# Nanobody mutations against the bacterial endoribonuclease YbeY

Target, YbeY: MTVEPQADEAGIQTEIAVLSDLWDGLPEAEEIVRRAVDAVVARDDMTIPPDAELSVALADDAMVQRLNREYRAKDKPTNVLSFPAAHGPLLGDVVVAYETLVSEAGEEGLAPADHLTHLTIHGLLHLLGYDHETEAEAVAMEAMETSILAGLGIADPHATGRMMPDGPHARP

Starting nanobody, numbered sequentially along the chain: QVQLVESGGGLVQAGGSLRLSCAASGFSTGISAAAWYRQAPGKEREWVAAIGFVLGNTKYADSVKGRFTISRDNAKNTVYLQMNSLKPEDTAVYYCYVRSLGEYWGQGTQVTVSA

Predicted structure:
Amino acid sequence: MTVEPQADEAGIQTEIAVLSDLWDGLPEAEEIVRRAVDAVVARDDMTIPPDAELSVALADDAMVQRLNREYRAKDKPTNVLSFPAAHGPLLGDVVVAYETLVSEAGEEGLAPADHLTHLTIHGLLHLLGYDHETEAEAVAMEAMETSILAGLGIADPHATGRMMPDGPHARP
Amino acid sequence: QVQLVESGGGLVQAGGSLRLSCAASGFSTGISAAAWYRQAPGKEREWVAAIGFVLGNTKYADSVKGRFTISRDNAKNTVYLQMNSLKPEDTAVYYCYVRSLGEYWGQGTQVTVSA
């Protein structure tokens, strides 16, 4: 029995492709992506085009590095890429690199599921016109991400950069 | 020099077909997204169809669903619009739009559908 599509029917039709067997290590990934998208859509301050559609590719470092080189003129891996579409209801593509996702989650003490949630929100916000080219833009985008994640019960991913009580050099 | 060259427009009777092409050259990186727009006399330019890069997902305006097909040939850096079952209401100048590191528009090609 096919279950009813998740709440993305309310704003964004989300097409998900699993392009690497590595994602067997996070079998709930598609559900996580859909829940992250729904959380963005649920915000009162989000403008979502009618009939909007999002593509999400659950990929690996090799694919993301190739895309970054081929379409961004940057030959390096990254955790997530966003490719805006050509206006209209097709928003574009978000591509997530599995190995980088898991590595960053481990380094930061995050659950991989929570990190995927954050990367999906980050990528989608880029397609919706948010940016972090300036400090002011970065602060605004990070505040939006933190707010959405808090609504999902996920801890602030940007807290690792804040000062410790004894100053910037103190570590536990 | 970046160029978009549209072709394939012309005069066709209702019920007929045309295939538009948009050949891109001079880009330093690949095309990451493309779309077709059209503008009928006295009307605003409207979106017709779009295609995404990574998954090849396509989206169509309701007025053309089932009749038009957008596609791309990465090797030729070319975007196509196959237009079937044409109606007089499809008469317009058709514009190619592509994304690479920037946004680019073609000059337009006239499609005229006679009754």
């Amino acid at each position: 029995m096919t279950v009813e599509p998740q709440a993305d029917e309310a704003g964004i039709q989300t097409e998900i492709a699993v392009l690497s067997d590595l994602w067997d290590g996070l079998p709930e990934a598609e559900e996580i992506v859909r829940r992250a998208v729904d959380a963005v859509v649920a915000r009162d301050d989000m403008t979502i085009p009618p009939d909007a559609e999002l593509s999400v590719a659950l990929a690996d470092d090799a694919m993301v590095q190739r895309l970054n080189r081929e379409y961004r003129a940057k030959d390096k891996p990254t955790n997530v890429l966003s490719f805006p579409a050509a206006h209209g209801p097709l928003l574009g593509d978000v591509v997530v690199a599995y190995e980088t996702l898991v590595s960053e989650a481990g380094e930061e003490g995050l659950a991989p599921a929570d990190h995927l949630t954050h990367l999906t929100i980050h990528g989608l916000l880029h397609l919706l016109g948010y940016d972090h080219e300036t400090e002011a833009e970065a602060v605004a985008m990070e505040a939006m991400e933190t707010s959405i994640l808090a609504g999902l019960g996920i801890a602030d991913p940007h807290a690792t950069g804040r000062m410790m009580p004894d100053g910037p050099h103190a570590r536990p | 020099q970046v160029q978009l060259v549209e072709s394939g427009g012309g005069l066709v009777q209702a019920g007929g077909s045309l295939r538009l092409s948009c050949a891109a050259s001079g880009f330093s990186t690949g095309i990451s997204a493309a779309a077709w727009y059209r503008q009928a006399p006295g009307k605003e330019r409207e979106w017709v169809a779009a295609i995404g890069f990574v998954l090849g997902n396509t989206k169509y305006a309701d007025s053309v669903k089932g009749r038009f097909t957008i596609s791309r040939d990465n090797a030729k850096n070319t975007v196509y619009l196959q237009m079937n079952s044409l109606k007089p209401e499809d008469t317009a100048v058709y514009y190619c739009y592509v994304r690479s590191l920037g946004e680019y528009w073609g000059q337009g090609t006239q499609v005229t559908v006679s009754a």

All structures and effects on binding are computed, from a model's assessment of each predicted interface, rather than measured.

## 1. T29L and Y97F

Under T29L and Y97F, predicted affinity holds steady. In CDR1, L29 gives up threonine's packing on target Y71 and A73. In CDR3, F97 keeps target A86 but loses H87, which gains a hydrogen bond from binder Y37, possibly in compensation. The starting sequence remains the baseline.

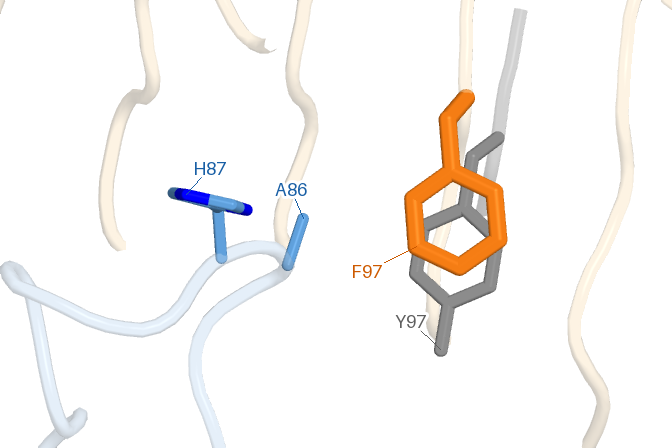
Y97F beside target A86 and H87, with the old side chain gray, the new one orange and target residues blue. Here and below, any dashes link polar atoms that lie close in one sampled model; some don't hold up in repeat predictions, and the text doesn't count them.

## 2. G30P, S32A, N57G and L101E

Predicted binding with G30P, S32A, N57G and L101E worsens. P30 trades a backbone hydrogen bond with target E70 for packing on Y71, while A32 remains marginal. G57 in CDR2 loses asparagine's hydrogen bonds to target E53 and S55, and E101 leaves target R72 despite its complementary charge. These losses plausibly add up, though none is isolated.

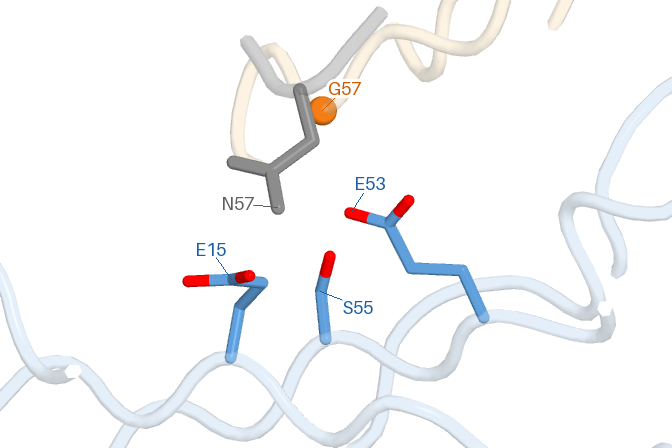
N57G near target E15, E53 and S55.

## 3. E103L

Against the target, the E103L form is predicted to perform on a par with the baseline. Leucine cannot keep this CDR3 position's hydrogen bond to target H87, but binder Y37 forms one instead, suggesting that the histidine's partner is replaceable.

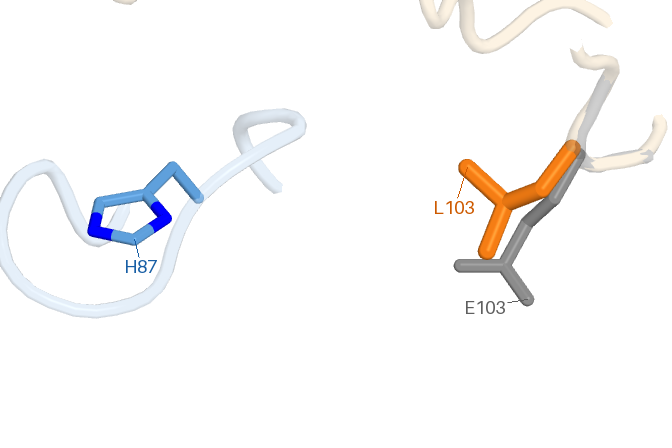
E103L near target H87.

## 4. T29K and R99M

Under T29K and R99M, computed affinity stays level. K29 keeps target Y71, exchanges A73 for E70 and hydrogen-bonds to the R69 backbone. In CDR3, M99 only grazes target P84, on which arginine packed. Gain and loss may cancel, and neither mutation is kept.

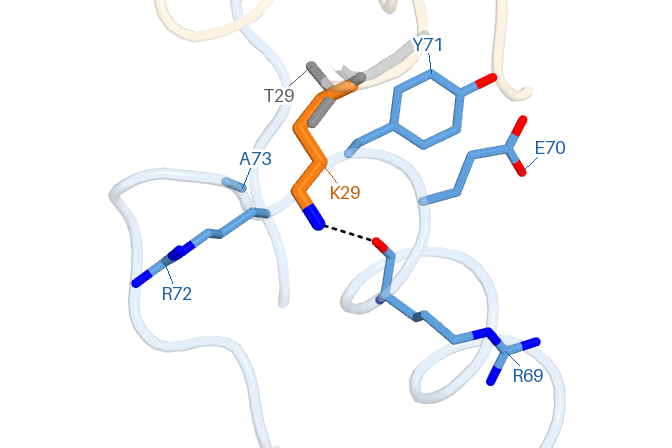
T29K along target R69 to A73.

## 5. G30P and G52Y

Modelled binding with G30P and G52Y worsens sharply. P30 again forfeits the backbone bond to target E70. In CDR2, where glycine only skirted target L90 and D93, Y52 packs on A85 and L90. The pose shifts, and binder A33 loses target A85. The ring may be too large here, although the proline could share responsibility.

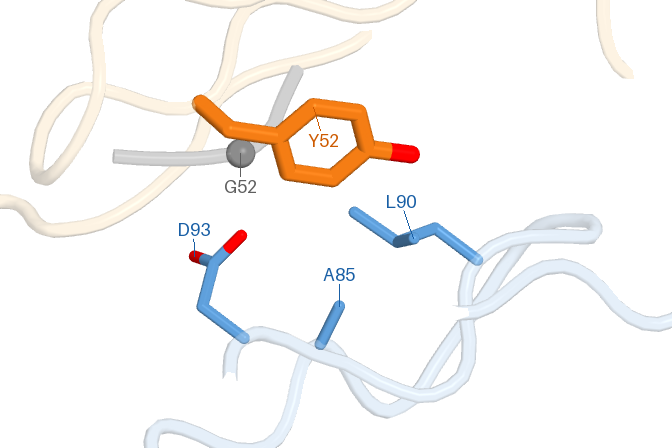
G52Y near target A85, L90 and D93.

## 6. A33G and A34L

The form with A33G and A34L is predicted to match the baseline. Removing the methyl at CDR1 position 33 costs its packing on target A85, and L34 makes no stable contact where alanine brushed A86. Binder F53 gains target F83, which may offset the loss.

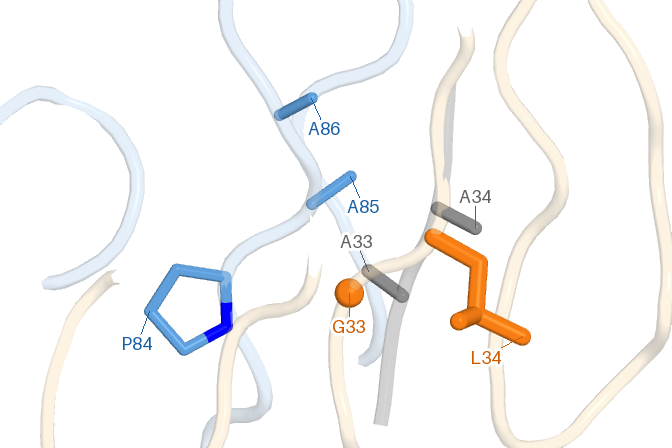
A33G and A34L near target P84, A85 and A86.

## 7. A50F and F53I

Under A50F and F53I, both in CDR2, predicted affinity goes down. F50 keeps target L90 and extends to A85, while I53 packs on target Y71 and F83, more closely engaged than the phenylalanine was. Binder A33 loses target A85, so crowding by F50 is possible, but the contacts do not establish a cause.

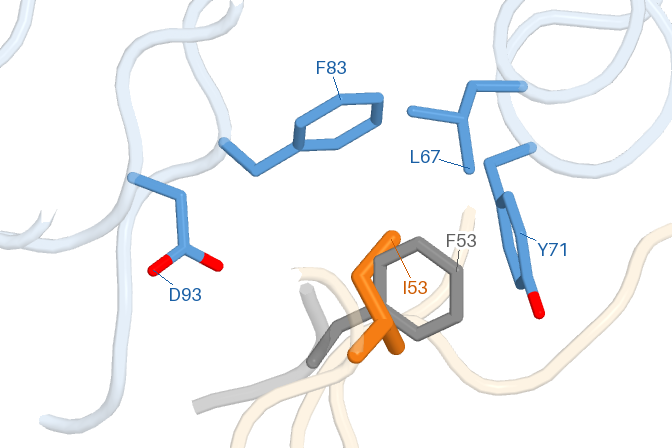
F53I near target L67, Y71, F83 and D93.

## 8. T58I and Y97K

Predicted binding with T58I and Y97K improves. K97 keeps tyrosine's packing on target A86 and exchanges the H87 contact for a hydrogen bond to the A86 backbone, a suitable acceptor for its amine. Binder A35 also reaches target A86, and Y37 bonds to H87. In CDR2, I58 has no lasting contact where threonine grazed target E53, so any contribution is probably indirect. Both mutations enter the baseline.

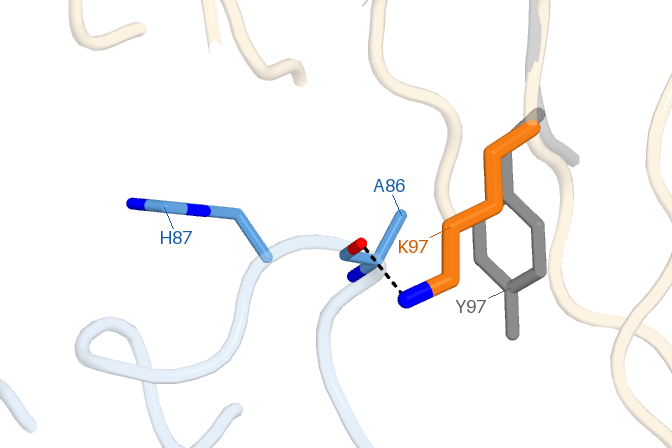
Y97K near target A86 and H87.

## 9. T29R and F53V

Against the target, the form with T29R and F53V is predicted to perform worse than the baseline. R29 retains threonine's packing on target Y71 and R72 but brings a positive charge close to that arginine. V53, replacing a marginal contact, packs on target Y71 and F83 and makes a backbone bond to D93. Repulsion may outweigh these gains, or the lost ring may matter.

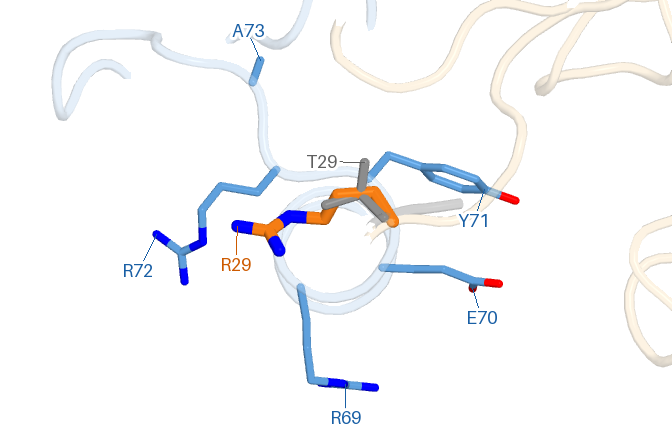
T29R along target R69 to A73.

## 10. N57S

Under N57S, computed affinity holds steady. The shorter side chain exchanges a hydrogen bond to target S55 for packing on L90, and binder K59 regains target P89. The trade appears even, and the baseline keeps asparagine.

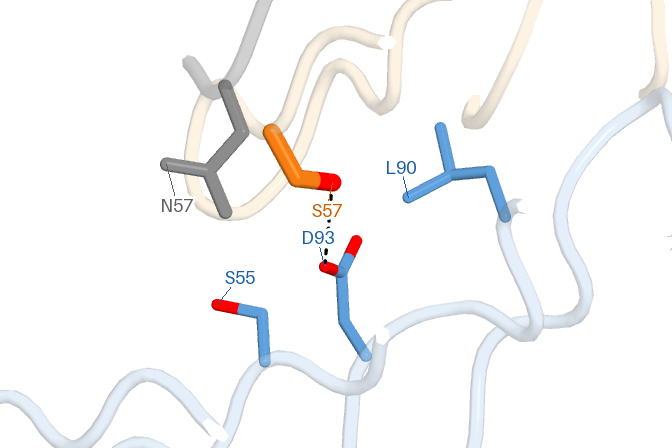
N57S near target S55, L90 and D93.

## 11. L101M

Modelled binding with L101M holds. The longer, flexible methionine packs on target R72, where leucine lies only loosely against Y71 and R72. This contact alone seems to add little, and the baseline is unchanged.

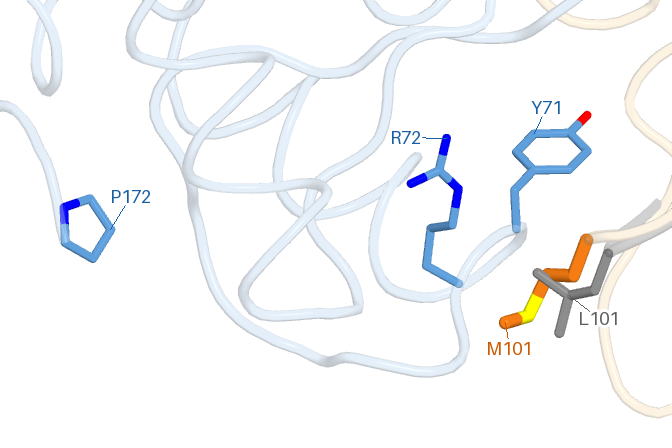
L101M near target Y71, R72 and P172.

## 12. A33L

The A33L form is predicted to perform far worse than the baseline. Alanine packs on target A85 and A86, whereas the leucine design cannot be placed reliably on the target, leaving no new contacts to interpret. Since glycine was tolerated in design 6, the likely problem is lack of room.

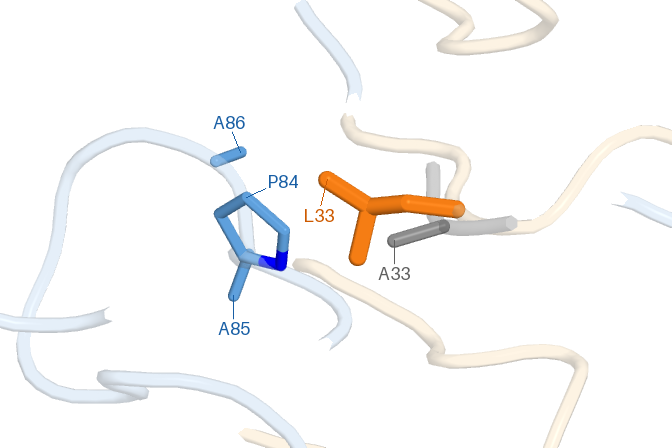
A33L near target P84, A85 and A86.

## 13. T29V, N57S, K97Y and L101M

Under T29V, N57S, K97Y and L101M, predicted affinity goes up. V29, shaped like threonine but nonpolar, keeps target Y71 and exchanges R72 for E70 and A73. S57 hydrogen-bonds to target E53 as well as S55, and M101 packs on R72. The restored Y97 gives up lysine's bond to the target A86 backbone but recovers H87. N57S and L101M were each neutral alone, so the gain may lie in the other two or in the combination. All four join I58 in the baseline.

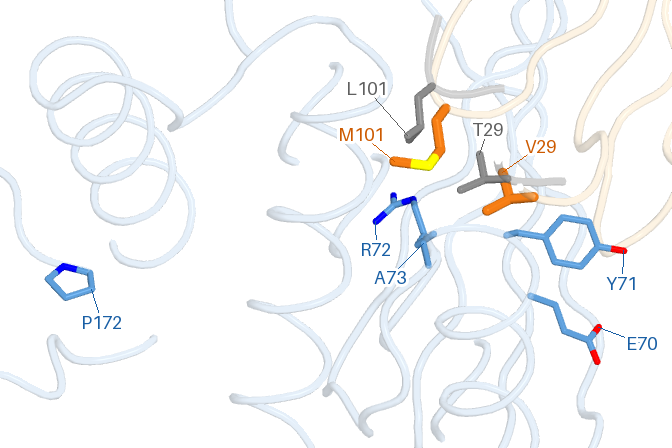
T29V and L101M near target E70 to A73 and P172.

## 14. I31M

Computed binding with I31M holds. In CDR1, methionine packs on target E70 and Y71, where isoleucine only brushed Y71. However, binder V29 loses target Y71 and A73, and G30 loses its bond to target E70. The loop appears merely to redistribute its contacts, and I31 stays.

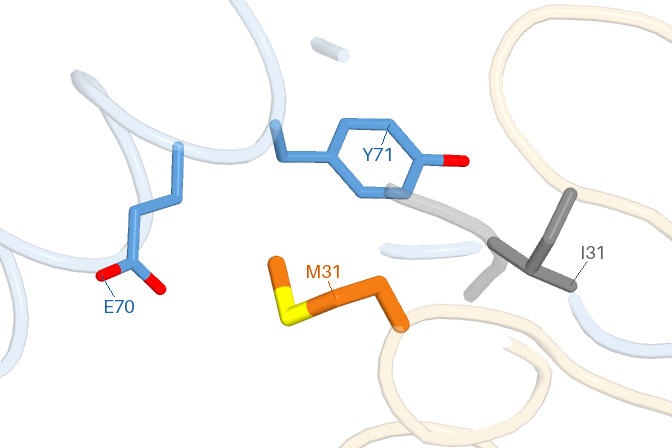
I31M near target E70 and Y71.

## 15. G52T

Against the target, the G52T form is predicted to perform better than the baseline. Threonine turns glycine's glancing contacts into packing on target L90 and D93, plus a hydrogen bond to D93. A methyl and a hydroxyl suit this pairing of leucine and aspartate, apparently without the crowding suspected for tyrosine. Binder S32 gains target Y71 and F83 as binder F53 loses them. G52T enters the baseline.

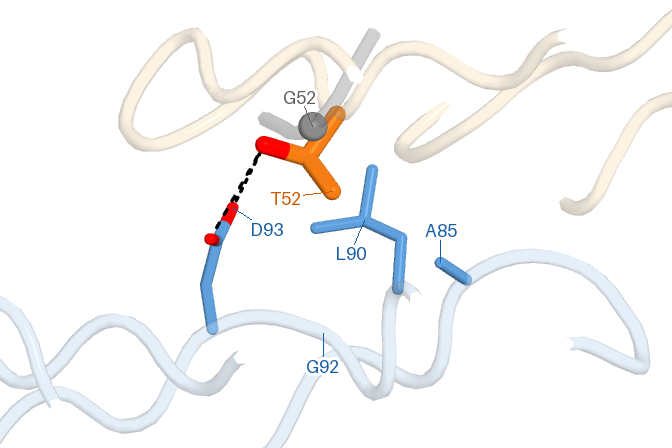
G52T near target A85, L90, G92 and D93.

## 16. G30T and R99K

Under G30T and R99K, modelled affinity is essentially unchanged. T30 preserves the backbone bond to target E70, adds a side-chain bond to it and packs on E70 and Y71. K99 shifts from target P84 and A85 to A85 and A86, bonding to the A85 backbone. Losses elsewhere, including binder A50 on target L90, may balance these additions. Neither mutation is kept.

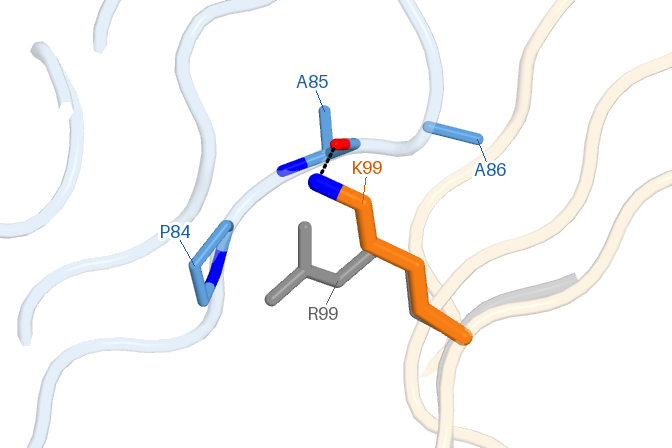
R99K near target P84, A85 and A86.

## 17. T52K and F53L

Predicted binding with T52K and F53L worsens. K52 replaces threonine's hydrogen bond to target D93 with a salt bridge and also reaches S55, A85 and G92, while L53 remains peripheral. Binder V54 loses target D93, and binder S57 its bond to target S55. The long lysine may displace its neighbours, though F53L cannot be excluded.

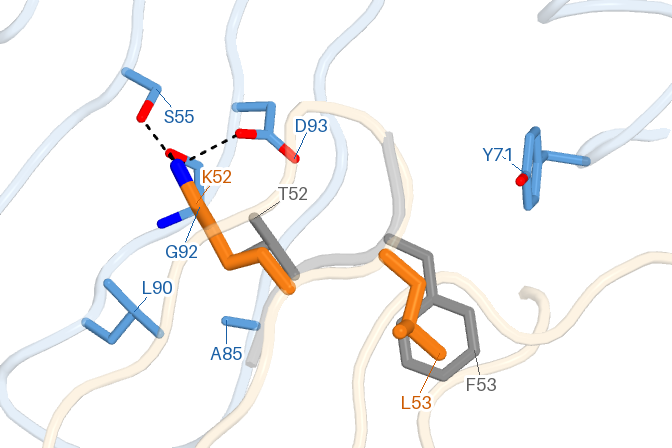
T52K and F53L near target S55, Y71, A85, L90, G92 and D93.

## Final design and target preferences

Design 15 is the best overall. It carries T29V, G52T, N57S, T58I and L101M, has a confidently modelled interface and is predicted to bind far better than the starting nanobody.

Final sequence: QVQLVESGGGLVQAGGSLRLSCAASGFSVGISAAAWYRQAPGKEREWVAAITFVLGSIKYADSVKGRFTISRDNAKNTVYLQMNSLKPEDTAVYYCYVRSMGEYWGQGTQVTVSA

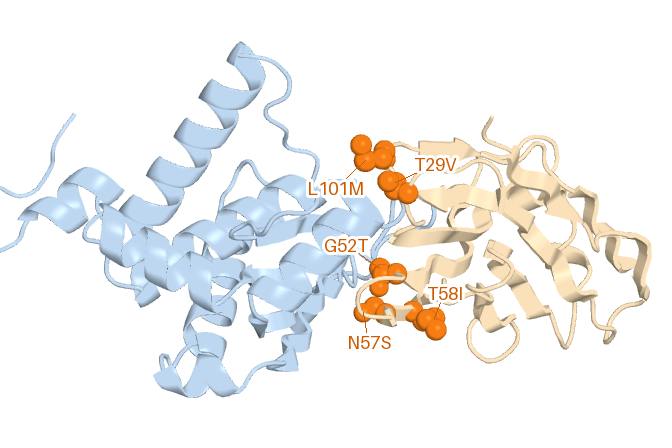
The final complex, with the target pale blue, the binder pale orange and side chains that differ from the start as orange spheres.

The predictions favor a CDR2 that fits closely against the target's strands. Binder position 52 suits a compact hydrogen-bonding side chain facing target L90 and D93, with threonine giving the only gain traced to a single mutation. Nearby, nonpolar V54 and L55 cover target F83 and S55 to A57, serine or asparagine at 57 bonds to target S55, and K59 pairs with target E53, although binder positions 54, 55 and 59 were never varied.

Along target P84 to H87, the models favor a small residue at binder position 33, tyrosine or lysine at 97, and a hydrogen-bond partner for H87 from binder Y37 or E103. Around target E70 to A73, the preferred design uses valine at 29, a backbone bond from position 30 and methionine at 101.

The clearest thing to avoid is bulk at binder position 33. Large side chains at 50 or 52, proline at 30, arginine at 29 and aliphatic replacements of F53 also accompany weaker predicted binding, but only in combination with other mutations. Throughout, extra contacts at one position often bring no predicted benefit when neighbouring residues lose theirs.